Interviewer: The target is the ribosome-associated translation inhibitor RaiA from a Candidatus Moranbacteria bacterium: MNIEFYHKNITSLGDATRAYVEEKLEALEKQTDIRDASVDIAQNKDGMFVMHVTVRAASGTEYNAEETQESVNACVDIIQDELRTQIRRDREKTRDLKRRGGRSLKKKMTIDTNARF

The starting design is a 64-residue minibinder: MSFEEINALWKPERERYKAAFRAYEAGEISREEFLEYKRSYREKKKIFLPALARAQAEEARRAQ

Structure prediction before any mutation:
Amino acid sequence: MNIEFYHKNITSLGDATRAYVEEKLEALEKQTDIRDASVDIAQNKDGMFVMHVTVRAASGTEYNAEETQESVNACVDIIQDELRTQIRRDREKTRDLKRRGGRSLKKKMTIDTNARF
Amino acid sequence: MSFEEINALWKPERERYKAAFRAYEAGEISREEFLEYKRSYREKKKIFLPALARAQAEEARRAQ
């Protein structure tokens, strides 16, 4: 997949940190076909790292996660888990809808876009 | 406490939450159990991240 990095209030990532982030996000391709990812990294006034990741699947679905930690590596570790869970839940929902003819499940469930399960 | 000492207490809490994701994905815990881990993690983050930030700032001032 294509990964674009955007930095705010920092100069750039070191090569090792960038490679770690890329490896963690590329592992998501085991879950679904991914077109691209956007990685936004900023350092807040307290010196903590804020990371926001948007992953766009080939289906056109977007998955989002944001995390604040003391390091970029700690951020992406949590974000990977959050995105993997969102993708899995979405795939399970699509499979269940297809199996049941699609319409009736939506009347009884609302999926929240705030990384809820 | 130093930044290092606070971080040594914080890291196990992050690992506990990461393990909860794996348990949930494996069907070993329910959604309700997982959301309780998420709530606990978020509450502890509200305590630990400001403490880490204060320790980092204090250590930077002493390095002057």

Where do they meet?

Designer: The binder's first helix runs from target Gln69 and Glu70 along a target helix bearing Ile78, Asp81, Glu82, Arg84 and Thr85. Its second helix reaches target Phe117, the strand from Glu67 to Gln69, and the loop at Asp46. Every structure and effect here is computed by a predictive model, not measured.

Interviewer: Take the best design so far as the reference. What does R31F+K45L do?

Designer: Computed binding goes down sharply. In the binder's second helix, Arg31 rests on target Phe117, near the like-charged Arg89, and Lys45 forms a salt bridge with target Glu67. With both made hydrophobic, the model cannot place the binder reliably. Losing the bridge may matter, but the replacements are not separated.

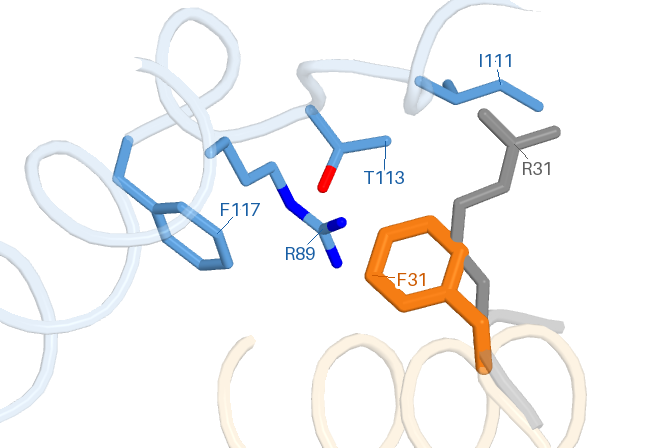
R31F near target Arg89 and Phe117, with the old side chain gray, the new one orange and target residues blue. Dashes in these pictures mark polar contacts in a single prediction; the text counts only contacts that most of the models share.

Interviewer: And F21Y+K45Y?

Designer: That design is much less likely to bind, by the model. Binder Phe21 lies against target Asp81, Glu82 and Thr85, and tyrosine adds a hydroxyl there, while position 45 again loses its charge. No dependable arrangement emerges, so either could be responsible.

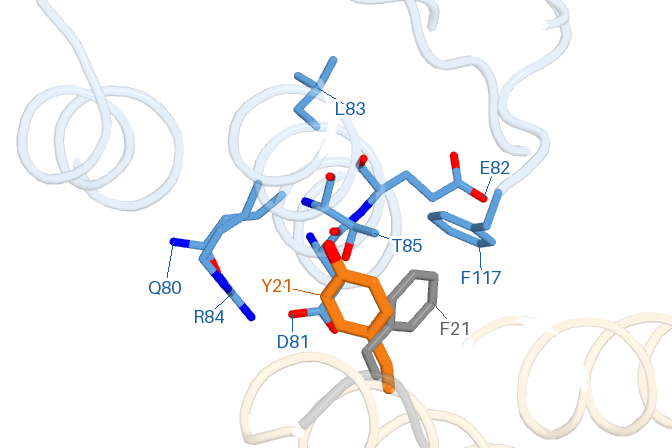
F21Y, laid onto the earlier design's pose, beside target Asp81, Glu82 and Thr85.

Interviewer: What about L52Y?

Designer: The calculation strongly disfavors it. Binder Leu52 only grazes target Met48 and Glu70, yet tyrosine leaves the binder's placement uncertain. Perhaps the ring is too large, though such light contacts explain little.

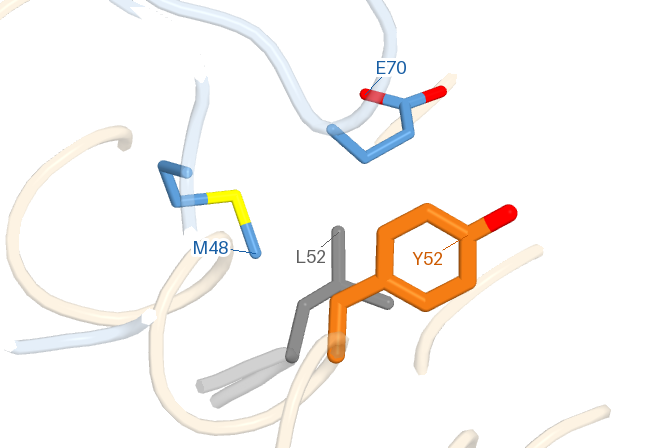
L52Y beside target Met48 and Glu70.

Interviewer: How does E25F fare?

Designer: Predicted affinity is lower. Binder Glu25 makes a salt bridge to target Arg84 and a hydrogen bond to Thr85. Phenylalanine can make neither, and lies against target Thr85, Arg89 and Ile111 as the binder shifts. Binder Arg22 gains a bridge to target Asp81, while binder Lys18 loses one to Asp77. A polar side chain may help hold the helix in register.

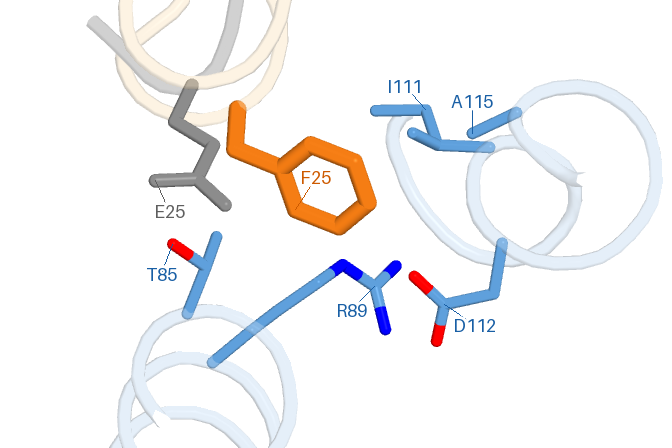
E25F near target Thr85, Arg89 and Ile111, with the old binder laid onto the new pose.

Interviewer: What happens with Y41F+L52F?

Designer: The pair is predicted to weaken binding greatly. Binder Tyr41 hydrogen-bonds to target Glu67 and Gln69, and phenylalanine lacks the hydroxyl for that. Position 52 also receives a ring again. Either could hurt, and the modelled complex is too uncertain to tell.

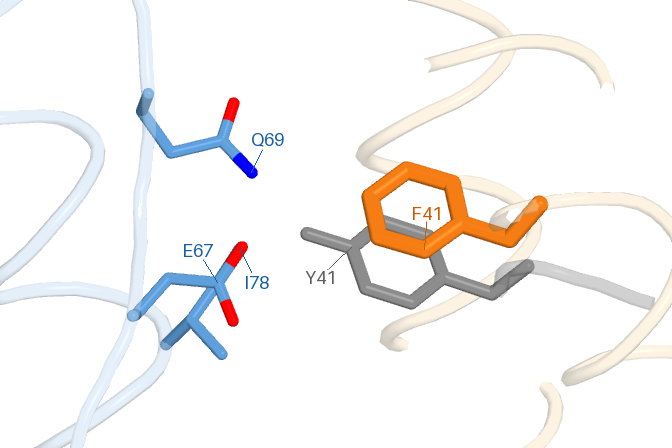
Y41F among target Glu67, Gln69 and Ile78.

Interviewer: And Q56R?

Designer: Predicted affinity is much higher. Binder Gln56, late in the second helix, only brushes target Asp46, Gly47 and Met48. Arginine hydrogen-bonds to the backbone of target Gly47 and Glu70, so its length and multiple donors probably let it span two segments and secure this end. This design becomes the reference.

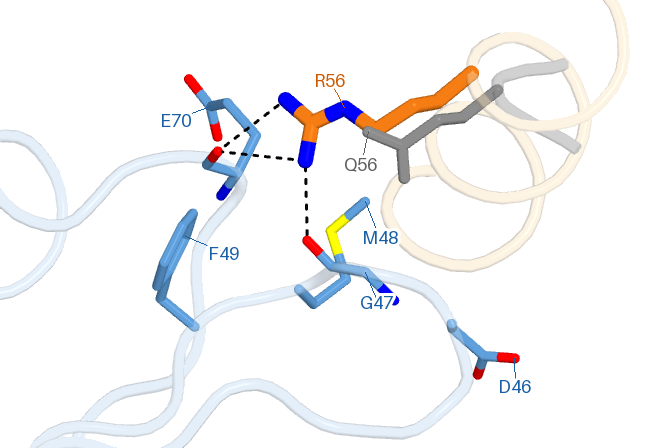
Q56R near target Asp46, Gly47, Met48 and Glu70.

Interviewer: What does Y41L do on that background?

Designer: Computed binding drops steeply. Leucine loses the tyrosine's hydrogen bonds to target Glu67 and Gln69 and finds no lasting contact of its own. Binder Arg14 also lets go of target Gln69 and Ile78. This single replacement suggests that the strand needs tyrosine's reach, its polar tip, or both.

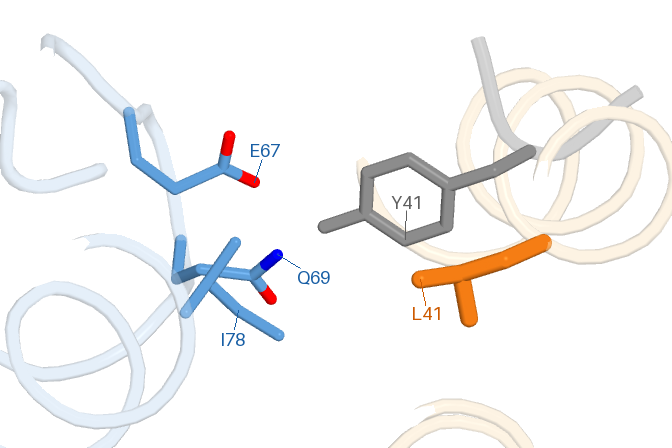
Y41L with target Glu67, Gln69 and Ile78.

Interviewer: How about F21M?

Designer: It is favored by the calculation. Methionine keeps the contacts with target Asp81 and Glu82 and gives up Thr85. Nearby, binder Tyr17 settles against target Glu82, and binder Tyr24 against target Arg89. A flexible chain may let its neighbors fit better than the rigid ring does. Met21 joins Arg56 in the reference.

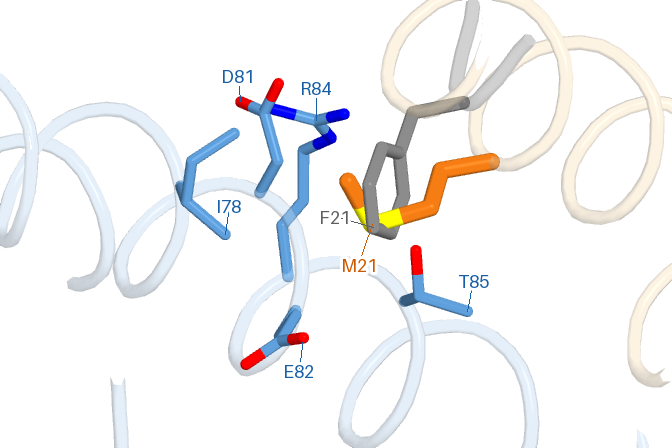
F21M facing target Asp81, Glu82 and Thr85.

Interviewer: And M21R, at the same position?

Designer: The design is less likely to bind, by the model. Arginine retains methionine's contacts and adds a salt bridge to target Glu82 and a hydrogen bond to Thr85. However, binder Tyr17 loses its hold on that glutamate, and binder Tyr24 leaves the threonine. The arginine may be competing with its own neighbors.

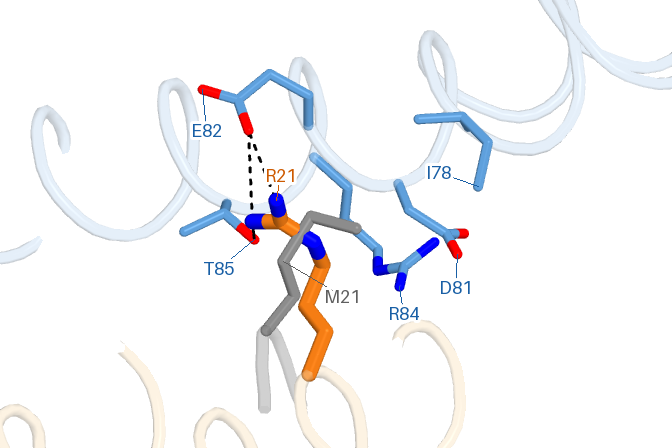
M21R facing target Asp81, Glu82 and Thr85.

Interviewer: What comes of L52I?

Designer: It is predicted to weaken binding. Where leucine skims target Met48 and Glu70, isoleucine sits against Met48, as binder Leu49 now does too. The added contacts do not explain the loss, although branching near the backbone generally suits a helix less well.

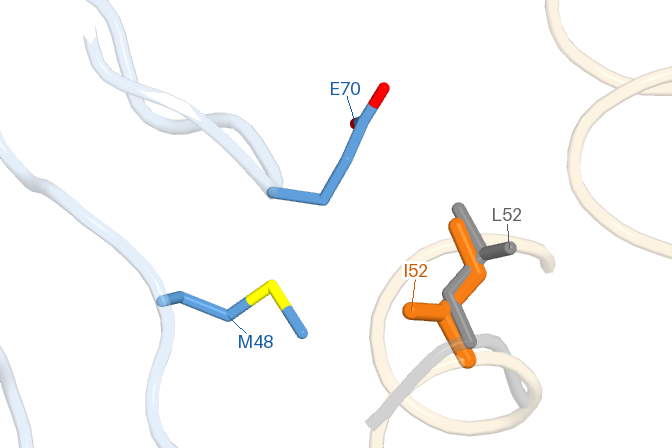
L52I beside target Met48 and Glu70.

Interviewer: And L49Y+L52I?

Designer: Predicted affinity is far lower. Binder Leu49 rests on target Thr68. Tyrosine spreads onto target Met48 and Gln69 as well, hydrogen-bonding to Gln69 and the Thr68 backbone, while binder Ile52 again meets Met48. The loss exceeds that of L52I alone, so tyrosine seems to add a cost that its contacts do not reveal.

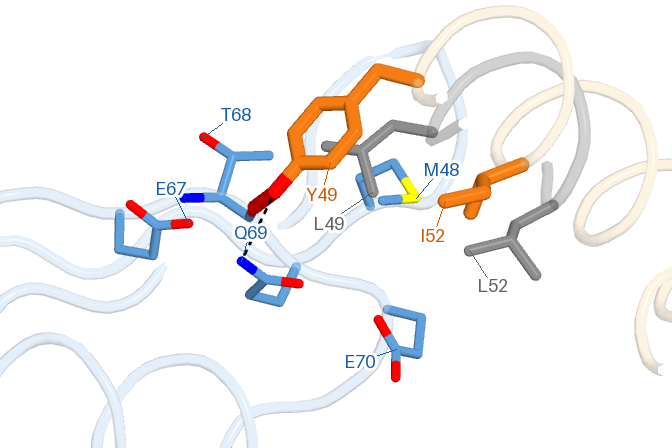
L49Y and L52I near target Met48, Thr68, Gln69 and Glu70.

Interviewer: What about Y41F+A53P?

Designer: The calculation heavily disfavors the combination. Without the hydroxyl, binder residue 41 hardly reaches target Glu67 and Gln69. Binder residue 53 moves from target Asp46 to Met48, and proline can distort a helix. Both replacements plausibly contribute.

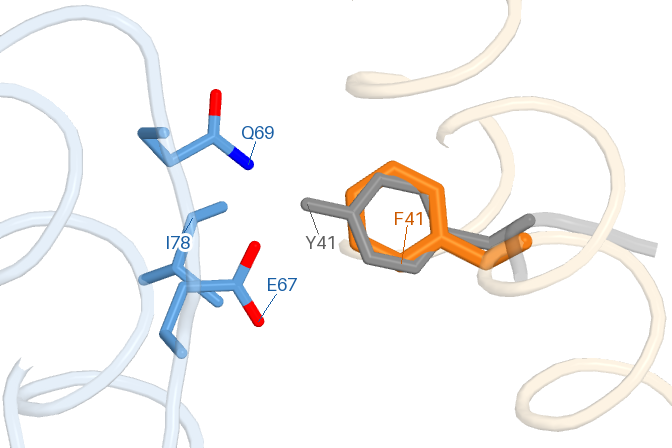
Y41F beside target Glu67, Gln69 and Ile78.

Interviewer: How does E25R+R42E come out?

Designer: Computed binding goes up. In the reference, binder Glu25 bridges to target Arg84 and Arg88. Arginine still lies against both despite the like charge, keeps the hydrogen bond to target Thr85, and engages Asp81 through a salt bridge and a backbone hydrogen bond. Binder Arg42 has no stable partner, and Glu42 sits near the like-charged target Glu67. Arg25 looks the likelier contributor, but neither is isolated. Both enter the reference.

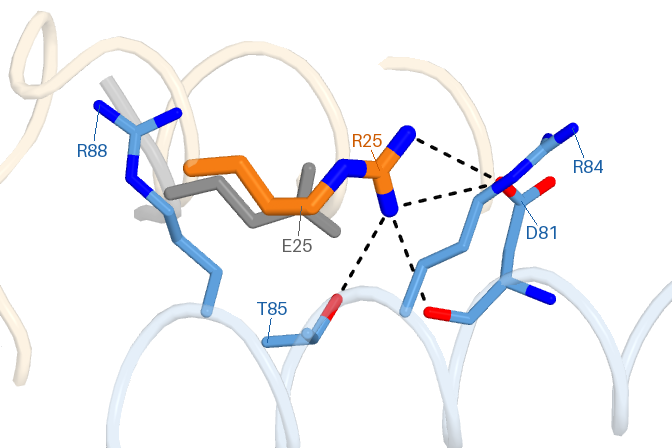
E25R among target Asp81, Arg84, Thr85 and Arg88.

Interviewer: And R25K+A53I?

Designer: By the model, it is less likely to bind. Lysine keeps the charge and touches target Thr85 and Arg88, but loses the bonds to Asp81 and Thr85. Binder Ile53 trades target Asp46 for Met48 and Glu70, and the binder's first helix loses contacts near its start. The cost could come from either site.

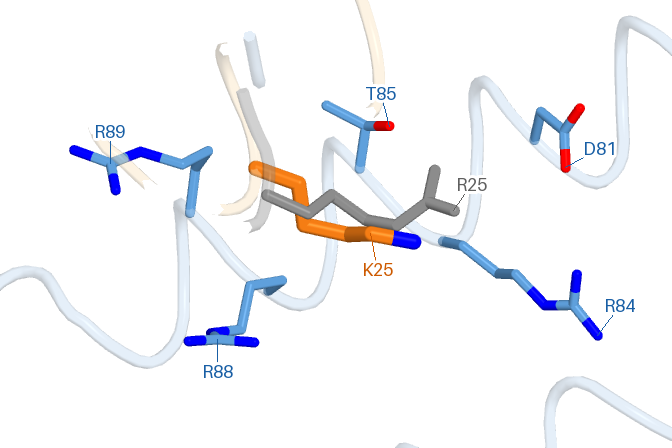
R25K near target Asp81, Thr85 and Arg88.

Interviewer: What does K38Y do?

Designer: It is predicted to weaken binding severely. Binder Lys38 hydrogen-bonds to target Asn114 and lies against Phe117 in the target's tail. With tyrosine, the model finds no convincing placement. The tail may need a slim, flexible chain with a charged tip.

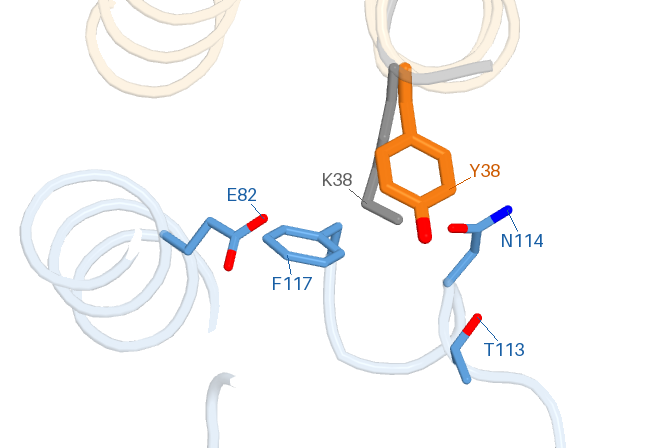
K38Y, laid onto the earlier design's pose, near target Asn114 and Phe117.

Interviewer: How about M21G?

Designer: Predicted affinity is about unchanged, and the reference keeps Met21. Glycine gives up the packing against target Asp81 and Glu82, leaving only faint contact with Asp81 and Thr85. Binder Lys18 picks up Asp81, while some contacts with target Phe117 disappear. This suggests that F21M helps more by removing the ring than through methionine's own contacts.

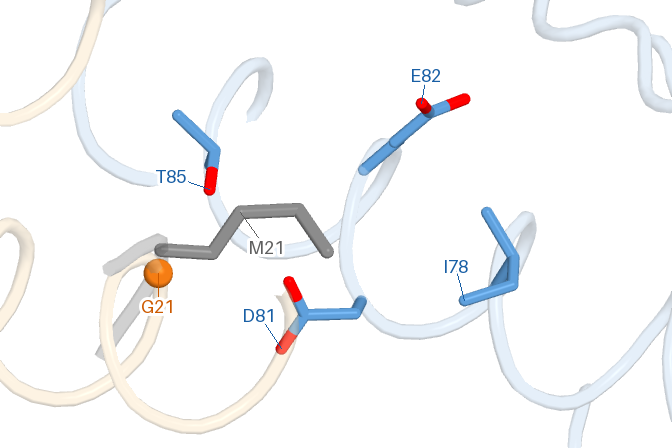
M21G opposite target Asp81, Glu82 and Thr85.

Interviewer: And A53P by itself?

Designer: Computed binding falls a long way. Proline keeps alanine's contact with target Asp46 and adds Met48, but binder Arg56 loses its bond to target Gly47, and binder Phe3 and Asn7 leave target Glu70. Proline lacks the backbone hydrogen that a helix uses, so it may disturb the turn that positions Arg56.

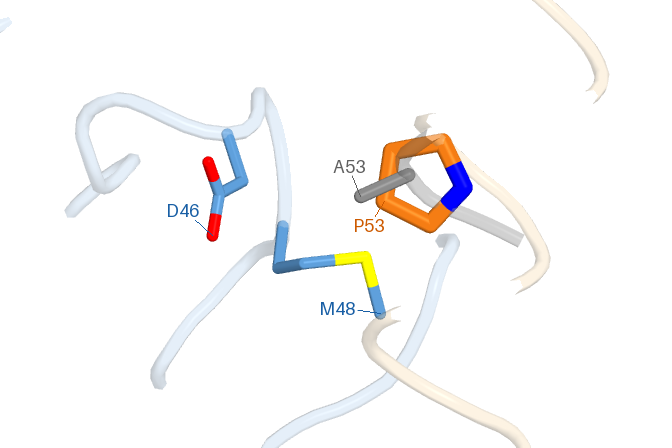
A53P beside target Asp46 and Met48.

Interviewer: What about L49P?

Designer: It is disfavored by the calculation. Binder residue 49 moves from target Thr68 to Met48 and Gln69. Some new packing appears, but binder Asn7 and Arg14 lose hydrogen bonds to target Glu70 and Gln69, respectively. A distorted helix is again a plausible cause.

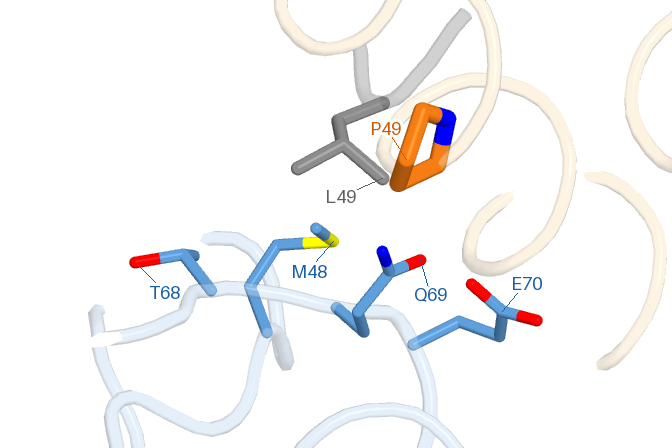
L49P near target Met48, Thr68 and Gln69.

Interviewer: Which design comes out best overall?

Designer: The one carrying F21M+E25R+R42E+Q56R, with a confidently modelled interface and far higher predicted affinity than the start: MSFEEINALWKPERERYKAAMRAYRAGEISREEFLEYKRSYEEKKKIFLPALARARAEEARRAQ

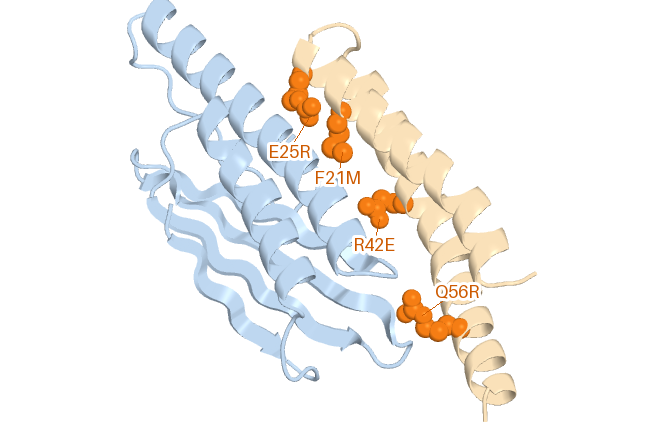
The whole final complex, with the target pale blue, the binder pale orange and side chains that differ from the start as orange spheres.

Interviewer: So what does this target want from a binder?

Designer: On the binder's second helix, the predictions favor long side chains with polar tips: Arg56 for the backbone of target Gly47 and Glu70, Tyr41 for target Glu67 and Gln69, and Lys38 for the tail. Binder Lys45 probably helps at target Glu67, though it is never replaced alone.

On the first helix, they favor Arg25 facing target Asp81 and Thr85, at least alongside binder Glu42, and methionine or glycine at 21 over phenylalanine or arginine. Binder Trp10, Arg14, Tyr17 and Tyr24 also line the interface, but their importance is untested.

The predictions also favor keeping binder Leu49, Leu52 and Ala53, and avoiding proline in that stretch or aromatic rings at 25, 38 and 52. Extra contact alone is a poor guide, since every design that adds packing against target Met48 has lower predicted affinity.